A nanobody against a thiamine-binding protein domain

The surface this nanobody covered was formed by two helices and a short loop, with a hydrophobic middle and polar side chains around the rim. It belonged to a thiamine-binding protein domain-containing protein from Bacillota. Every structure here, and every verdict on binding, came from computation rather than measurement.

Target sequence: MPVVEVKVLPIGTDEASISSYIRDCYAIADSAIGVNVTLTPTSTILEGSLANIFPVVEAMHRSPFYHGADRVVTTMTIDDRQDKPLDMVSLVTSVISDDALL

Starting nanobody: QVQLQESGGGLVQAGGSLRLSCTYSGQTSDIFVFGWFRQAPGKERETVATILVVNDAAQYADAVKGRFTISRDNAKDTVYLEMNSLKPEDTAVYYCASIRYGRSSPGWNNWGQGTQVTVSS

Modelled complex:
């Protein structure tokens, strides 16, 4: 399951309204079906399919322009793991249980 | 403020189709998401479909994928839910909702009064 960290940085506003931009971005992300959302102090973390996440990030990126930002820089870090297929996960878990590592 | 009004509900046979409409009015320029929700008797309200205003991207609950379509008509200030291949388990009151920019608390802050959909077997 992809995990995506999103940082939306609005530029060209003189207000202490960073929290309002973050709030709007979170509300957009939280509205999405099939996307789990975690807010951190500096970013928004999305978990779900990339097909579900990419349109949401576009909407998050565009939202500060509604509040008068002149420019928005948005950074995405995509962590996507495919080293544990469903059958392989079952096998690996049974072999490498935590009591074998203790 | 934003006003949302649903219409198009009714009684329909299993396998049939309905189109729900949600007309929005008032200060609507700051809406960024519309959604359709449903609540069956004795059940929690659940999200059915959402549409992002900026790009019209739609997302669906698993139970309705491939059968329901959310869409928006800018010229008519209306959001639609096309419901095809209806099943008795789709019987519920359907609500339109929206999220506006700049709210102090996140979430669905604007709701219609609901429209009943009844699917008989």
């Amino acid at each position: 399951m992809p995990v995506v960290e999103v940082k939306v940085l609005p530029i060209g506003t003189d207000e202490a309204s960073i929290s309002s931009y973050i709030r709007d971005c979170y509300a957009i992300a939280d509205s999405a079906i099939g996307v789990n959302v975690t807010l951190t102090p500096t970013s928004t973390i999305l978990e779900g399919s990339l097909a579900n996440i990419f349109p949401v990030v576009e909407a998050m990126h565009r939202s500060p322009f509604y509040h008068g930002a002149d420019r928005v820089v948005t950074t995405m870090t995509i962590d996507d793991r495919q080293d544990k297929p469903l059958d392989m996960v079952s096998l690996v878990t049974s072999v490498i249980s935590d009591d074998a590592l203790l | 403020q934003v006003q949302l009004q649903e219409s198009g509900g009714g009684l329909v046979q299993a396998g049939g189709s309905l189109r729900l409409s949600c007309t929005y009015s008032g200060q609507t320029s700051d809406i960024f998401v519309f959604g359709w929700f449903r609540q069956a008797p004795g059940k929690e309200r659940e999200t059915v479909a959402t549409i992002l205003v900026v790009n019209d991207a739609a997302q669906y609950a698993d139970a309705v994928k491939g059968r329901f379509t959310i869409s928006r008509d800018n010229a008519k200030d209306t959001v639609y839910l096309e419901m095809n291949s209806l099943k008795p388990e789709d019987t519920a009151v359907y609500y339109c909702a929206s999220i506006r920019y700049g709210r102090s608390s996140p979430g669905w802050n604007n709701w219609g009064q609901g429209t009943q959909v009844t699917v008989s077997s």

Numbering ran straight along each chain, with no antibody scheme. The binder's CDR1 and CDR3 lay mainly against the target helix holding Asp24 and Ser31, while CDR2 covered the helix holding Pro55 and the loop at Ile33. In each round, a script made swaps in the binder, starting from the best design so far, which I will call the template.

Round one put tyrosine in place of Asp30, which had no steady contact, isoleucine in place of Leu52, which lay on target Pro55 and Val56, and phenylalanine in place of Tyr101, which touched target Asp24, Ser63 and Tyr66. Predicted affinity fell. Ile52 kept its partners, Tyr30 reached target Tyr66, and Phe101 added target Ile28 and His67. However, binder Pro106 left target Tyr26, and Gly102 lost its backbone hydrogen bond to target Asp24, perhaps outweighing the added packing.

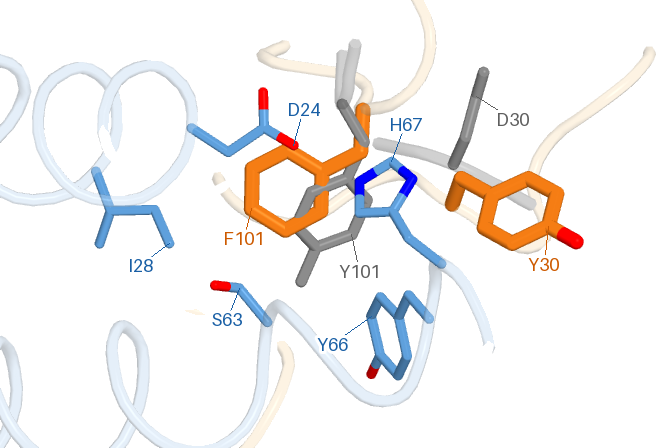
Phenylalanine in place of Tyr101 and tyrosine in place of Asp30 near target Asp24 and Tyr66, with old side chains gray, new ones orange and target residues blue. Dashes in these pictures mark polar contacts in a single prediction; the text goes by what most predictions agree on, which may be fewer bonds.

Round two tried serine in place of both Asp30 and Asn109, neither in steady contact, and arginine in place of CDR3's Ser104, which grazed target Arg23. The trio was predicted to improve binding and became the template. The serines stayed free, Arg104 only grazed the same neighbor, and binder Pro106 left target Tyr26, so the contacts did not explain the gain.

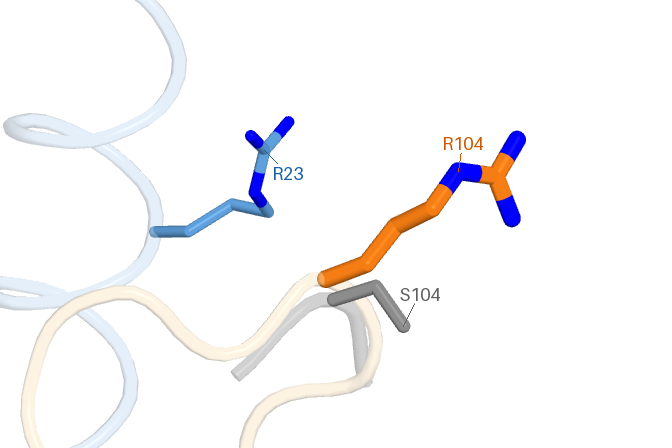
Arginine in place of Ser104, beside target Arg23.

Next came tryptophan in place of Phe32, then resting on target Asp24, Ile28 and Ser63; glutamine in place of Asn55, hydrogen-bonded to target Glu58 and the Pro55 backbone; and serine in place of Gly102, bonded to target Asp24. This was expected to be a much weaker binder, and it could not be placed reliably. Each swap enlarged a residue in close contact, so crowding was plausible.

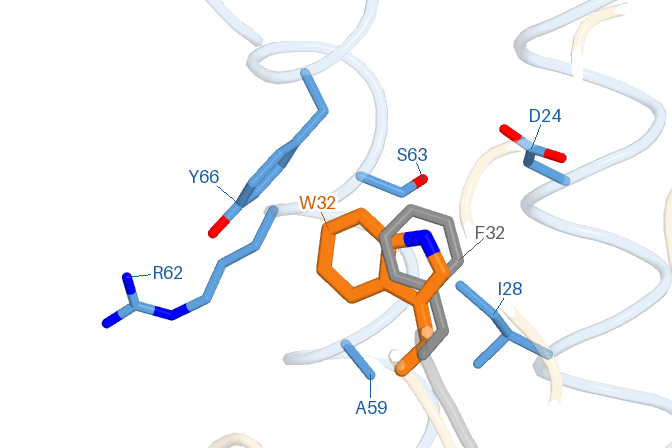
Tryptophan in place of Phe32, with target Asp24, Ile28, Ser63 and Tyr66.

Round four brought phenylalanine in place of Leu52, which covered target Pro55, Val56 and Ala59, with asparagine in place of Arg103 and lysine in place of Arg104, both skimming target Arg23. Together they were predicted to be harmless but no improvement, and the template stayed. Asn103 and Lys104 remained peripheral, while Phe52 traded target Pro55 for Ile28 and Ala32. This hydrophobic patch apparently had room for a ring.

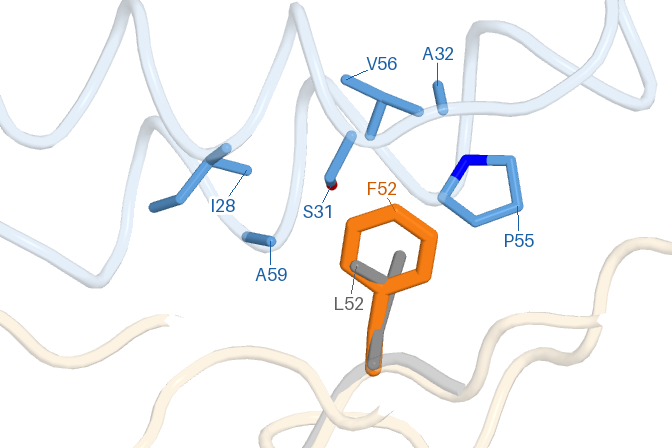
Phenylalanine in place of Leu52, among target Ile28, Ala32, Val56 and Ala59.

Round five used alanine in place of Val33, which touched target Ser31, aspartate in place of Thr50, which touched target Ile33, and isoleucine in place of Arg104, near target Arg23. Predicted affinity fell sharply, leaving no trustworthy arrangement. A charge pressed against the target's isoleucine was one possible cause.

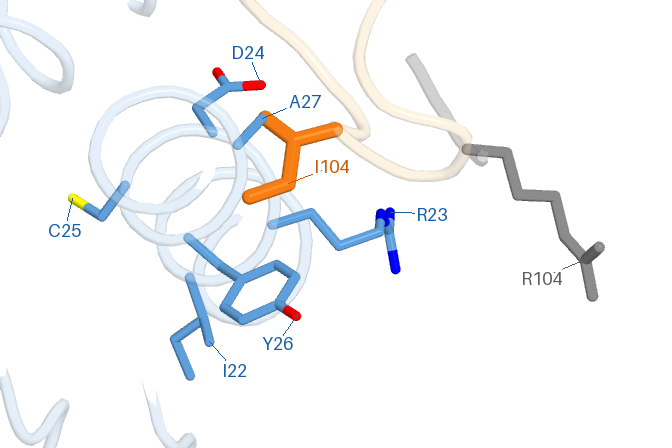
Isoleucine in place of Arg104, overlaid on the template's pose near target Arg23 and Tyr26.

Round six stayed within CDR3: tyrosine in place of Arg103, asparagine in place of Gly107, and tyrosine in place of Trp108. The first two had brushed the target's Arg23, Asp24 and Ala27, while the tryptophan lay against its Ser31. The set was predicted to impair binding severely, and the docking became uncertain. Losing a flexible glycine or the broad indole ring may have unsettled the loop.

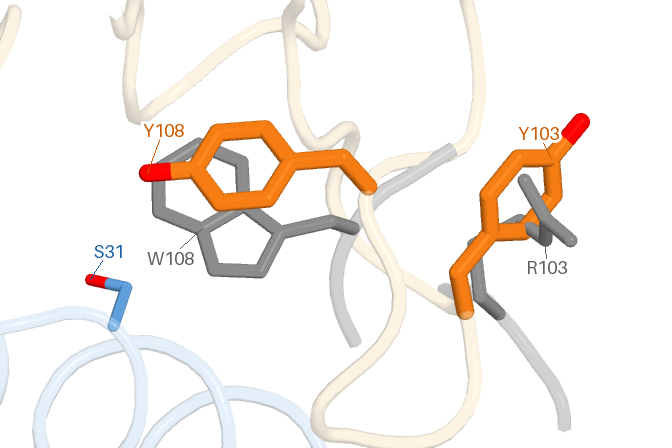
Tyrosine in place of both Arg103 and Trp108, with target Ser31.

In round seven, aspartate in place of Val33 accompanied histidine in place of Ile99. Both old residues had touched target Ser31, and Ile99 also target Ala27. A weaker binder was expected. Asp33 gained a hydrogen bond to that serine, and His99 kept only the serine contact. The bond may not have repaid the cost of sheltering a charge or fitting in a ring.

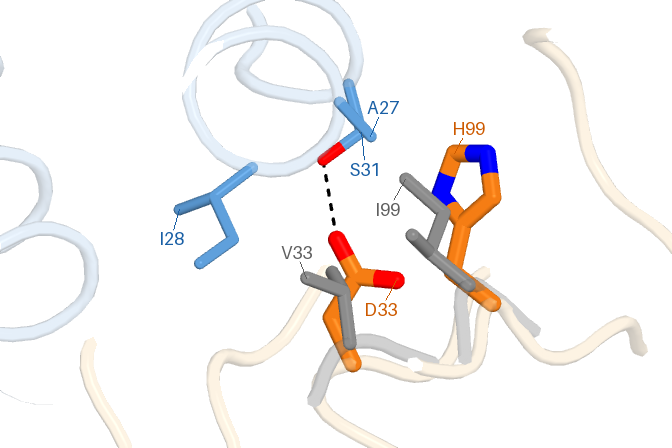
Histidine in place of Ile99 and aspartate in place of Val33, facing target Ala27, Ile28 and Ser31.

Round eight combined tyrosine in place of Phe32, glutamine in place of Leu52, and tyrosine in place of Ile99, whose contacts included target Ile28, Val56 and Ala27, respectively. The swaps were predicted to be very harmful, and no dependable complex emerged. All three introduced polar groups at largely hydrophobic contacts, probably a poor match.

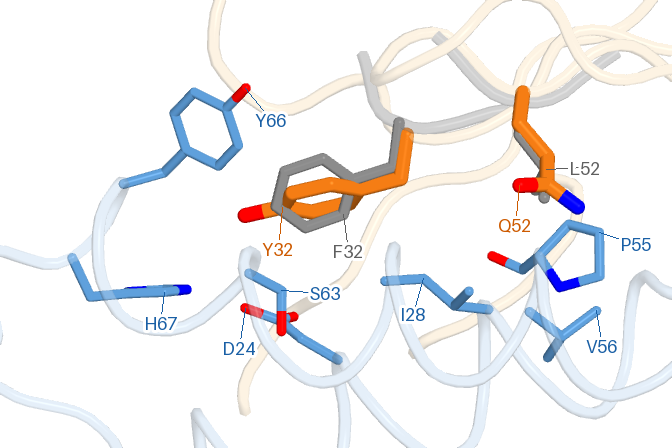
Glutamine in place of Leu52 and tyrosine in place of Phe32, overlaid on the template's pose near target Ile28 and Val56.

Round nine placed arginine in place of Gly102, the backbone partner of target Asp24, and asparagine in place of Trp108, which covered target Ser31. Predicted affinity dropped steeply, with the binder's position unresolved. Arginine might seem to suit an aspartate, but it may have lacked room, and asparagine offered little of tryptophan's surface.

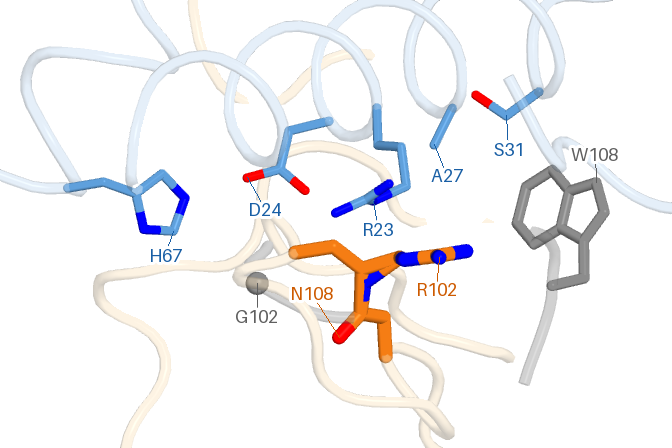
Arginine in place of Gly102 and asparagine in place of Trp108, near target Asp24 and Ser31.

Round ten set tyrosine in place of Thr50, on target Ile33, and phenylalanine in place of Gln59, which lay along target Ala32 and Ile33 and hydrogen-bonded to the backbone of target Ile33 and Asn52. The pair was predicted to impair binding greatly, and no convincing fit was found. Phenylalanine could not supply those bonds, and two rings may have crowded the target's loop.

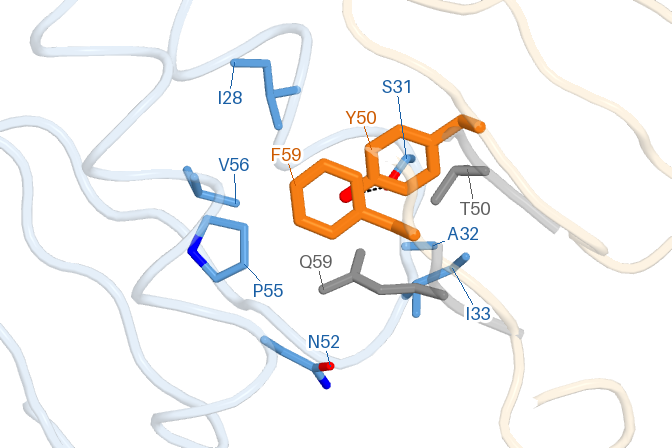
Phenylalanine in place of Gln59 and tyrosine in place of Thr50, around target Ile33 and Asn52.

Round eleven offered aspartate in place of Arg100, which grazed target Asp24, phenylalanine in place of Tyr101, then on target Tyr66, and serine in place of Gly102, bonded to target Asp24. Predicted affinity fell. Phe101 touched target Asp24, Ile28, Ser63 and His67, but Asp100 and Ser102 made no lasting contact. As in round one, wider packing seemed not to compensate for the lost backbone bond.

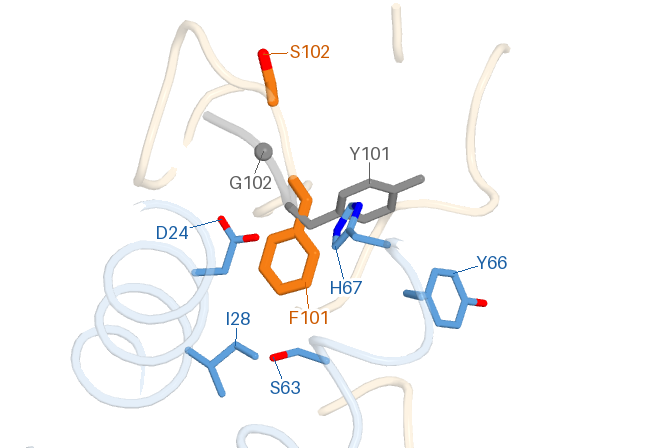
Phenylalanine in place of Tyr101 and serine in place of Gly102, with target Asp24, Ile28 and His67.

Round twelve had valine in place of Phe34, which had no steady target contact, and alanine in place of Val54, which touched target Ala59 and Arg62. The result was expected to be a stronger binder and took over as the template. Val34 stayed off the target, and Ala54 kept only target Ala59. Smaller side chains may have let the loops settle, though the contacts showed no clear cause.

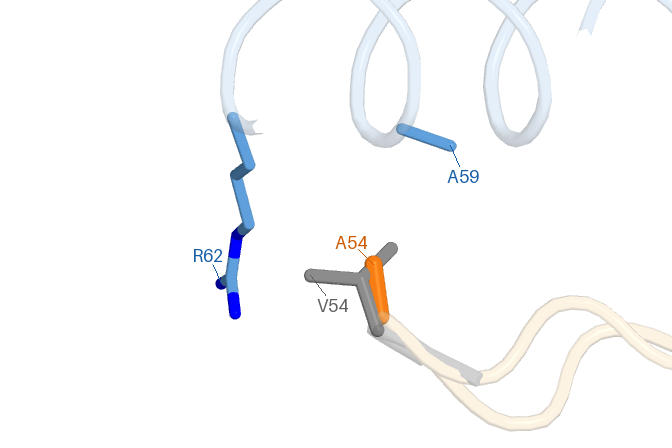
Alanine in place of Val54, beside target Ala59 and Arg62.

Round thirteen introduced methionine in place of Thr50, on target Ile33, with methionine in place of Ile99 and lysine in place of Trp108, both on target Ser31. This was predicted to be very harmful, and the complex could not be modelled with confidence. Position 50 may have been too tight for methionine, or lysine a poor substitute for a flat ring.

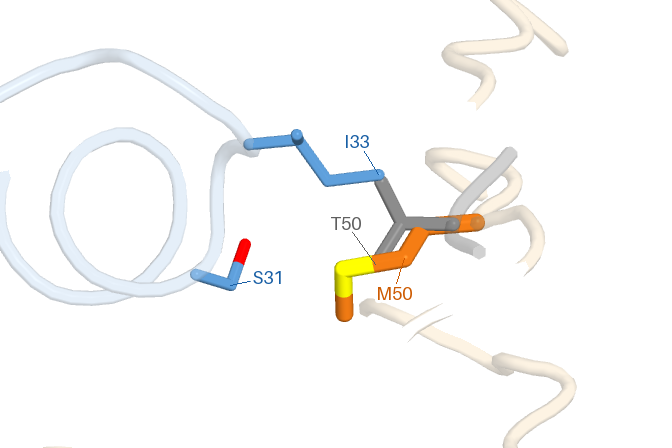
Methionine in place of Thr50, near target Ser31 and Ile33.

Round fourteen took threonine in place of the non-contacting Ser29, methionine in place of Gln59, bonded to the target's backbone, and methionine in place of Ile99, on target Ala27 and Ser31. These were predicted to impair binding. Thr29 skimmed target Tyr66, Met99 kept its partners, and binder Phe32 shifted toward target Ala27. Met59 preserved the packing on target Ala32 and Ile33 without the hydrogen bonds, the likeliest cost.

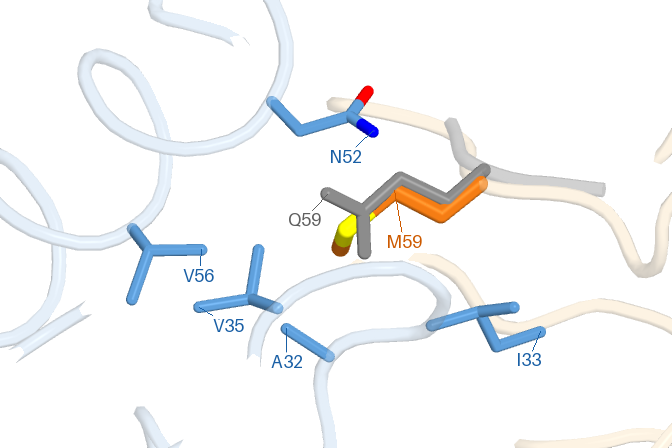
Methionine in place of Gln59, with target Ala32, Ile33 and Asn52.

Round fifteen tested aspartate in place of Leu52, on target Pro55, Val56 and Ala59; isoleucine in place of Ala54, on target Ala59; and tyrosine in place of Pro106, then on target Arg23. A far weaker binder was expected, with no reliable placement. A carboxylate on the hydrophobic patch was a natural suspect, although the two bulkier residues could have contributed.

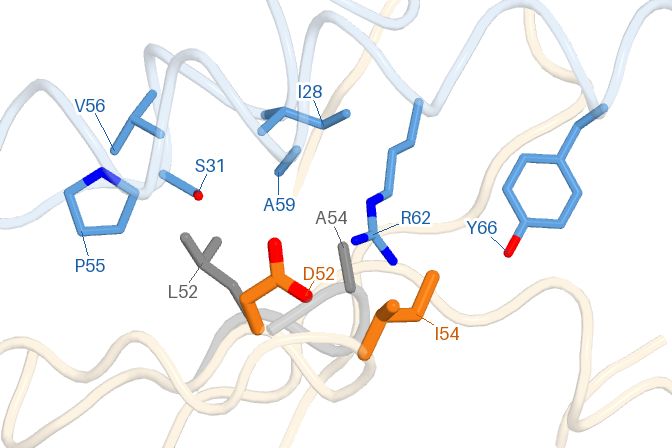
Isoleucine in place of Ala54 and aspartate in place of Leu52, overlaid on the template's pose near target Pro55, Val56 and Ala59.

Round sixteen involved aspartate in place of the non-contacting Ser29, tyrosine in place of Arg100, which brushed target Asp24, and tyrosine in place of Trp108, on target Ser31. Predicted affinity fell a long way. Tyr108 still met that serine, Asp29 grazed target Tyr66, and Tyr100 held no contact. Binder Gly102 again lost its bond to target Asp24, suggesting a disturbed CDR3.

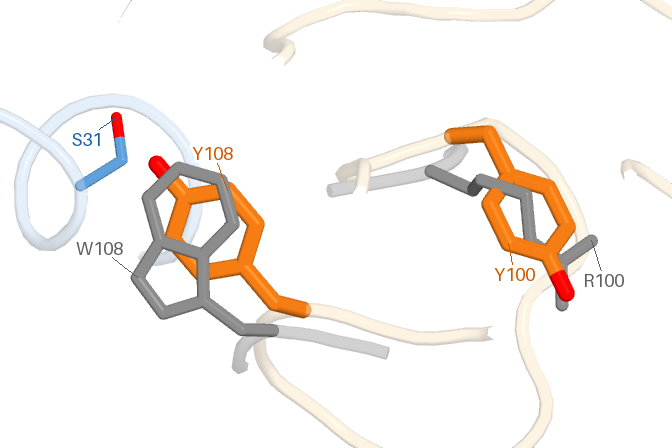
Tyrosine in place of both Trp108 and Arg100, with target Ser31.

Round seventeen joined asparagine in place of Val33, on target Ile28 and Ser31, with alanine in place of Ile99, on target Ala27 and Ser31, and arginine in place of the non-contacting Ser105. Predicted affinity rose, making this the template. Asn33 hydrogen-bonded to target Ser31, Ala99 merely brushed it, and Arg105 stayed free. Binder Phe32 shifted toward target Ala27, while Ser30 and Tyr101 gained target Tyr66 and Ser63, respectively. Compared with round seven, a neutral hydrogen-bonding group beside a small neighbor seemed the better fit.

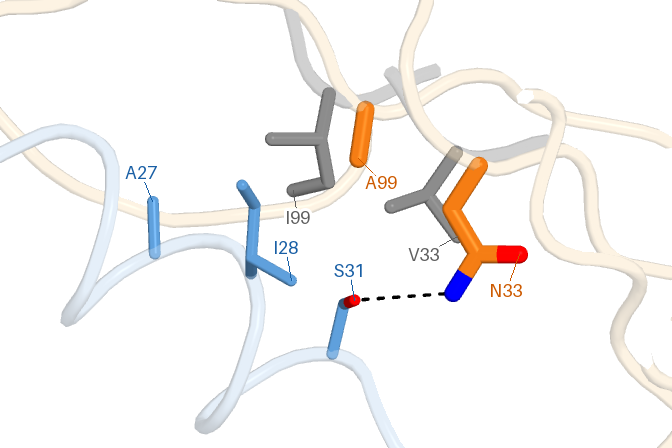
Asparagine in place of Val33 and alanine in place of Ile99, facing target Ala27, Ile28 and Ser31.

That design was the best overall. It carried the swaps of rounds two, twelve and seventeen, had a confidently modelled interface, and was expected to be a much stronger binder than the start.

Final nanobody: QVQLQESGGGLVQAGGSLRLSCTYSGQTSSIFNVGWFRQAPGKERETVATILVANDAAQYADAVKGRFTISRDNAKDTVYLEMNSLKPEDTAVYYCASARYGRRRPGWSNWGQGTQVTVSS

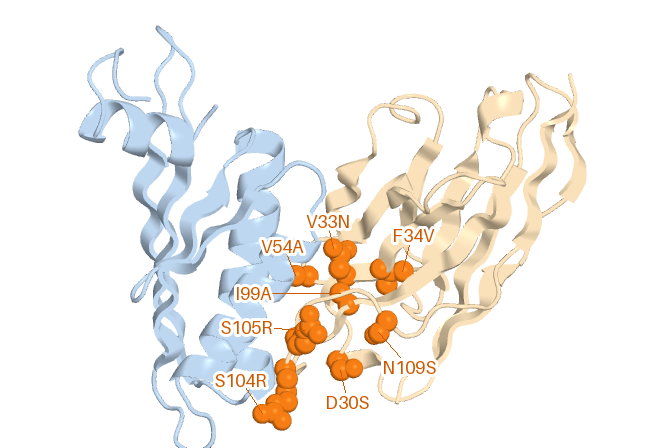
The final complex, with the target pale blue, the binder pale orange, and side chains that differ from the start as orange spheres.

So what did this target want? Swaps always came in groups, so no residue earned sole credit. The predictions favored hydrophobic cover in the middle: binder Phe32 on target Ala27 and Ile28, and leucine or phenylalanine at 52 on target Val56 and Ala59. Around that they favored uncharged hydrogen-bonding partners: Asn33 for target Ser31, Asn55 for target Glu58 and Pro55, Gln59 for the backbone of target Ile33 and Asn52, and the Gly102 backbone for target Asp24. They also favored keeping binder Tyr101 by target Tyr66, Trp108 on target Ser31 and compact Thr50 on target Ile33, with small residues at 54 and 99. Combinations that put aspartate at binder position 33, 50 or 52, enlarged Phe32, Thr50 or Gly102, or replaced Gln59 or Trp108 were all predicted to weaken binding, and were the ones to avoid.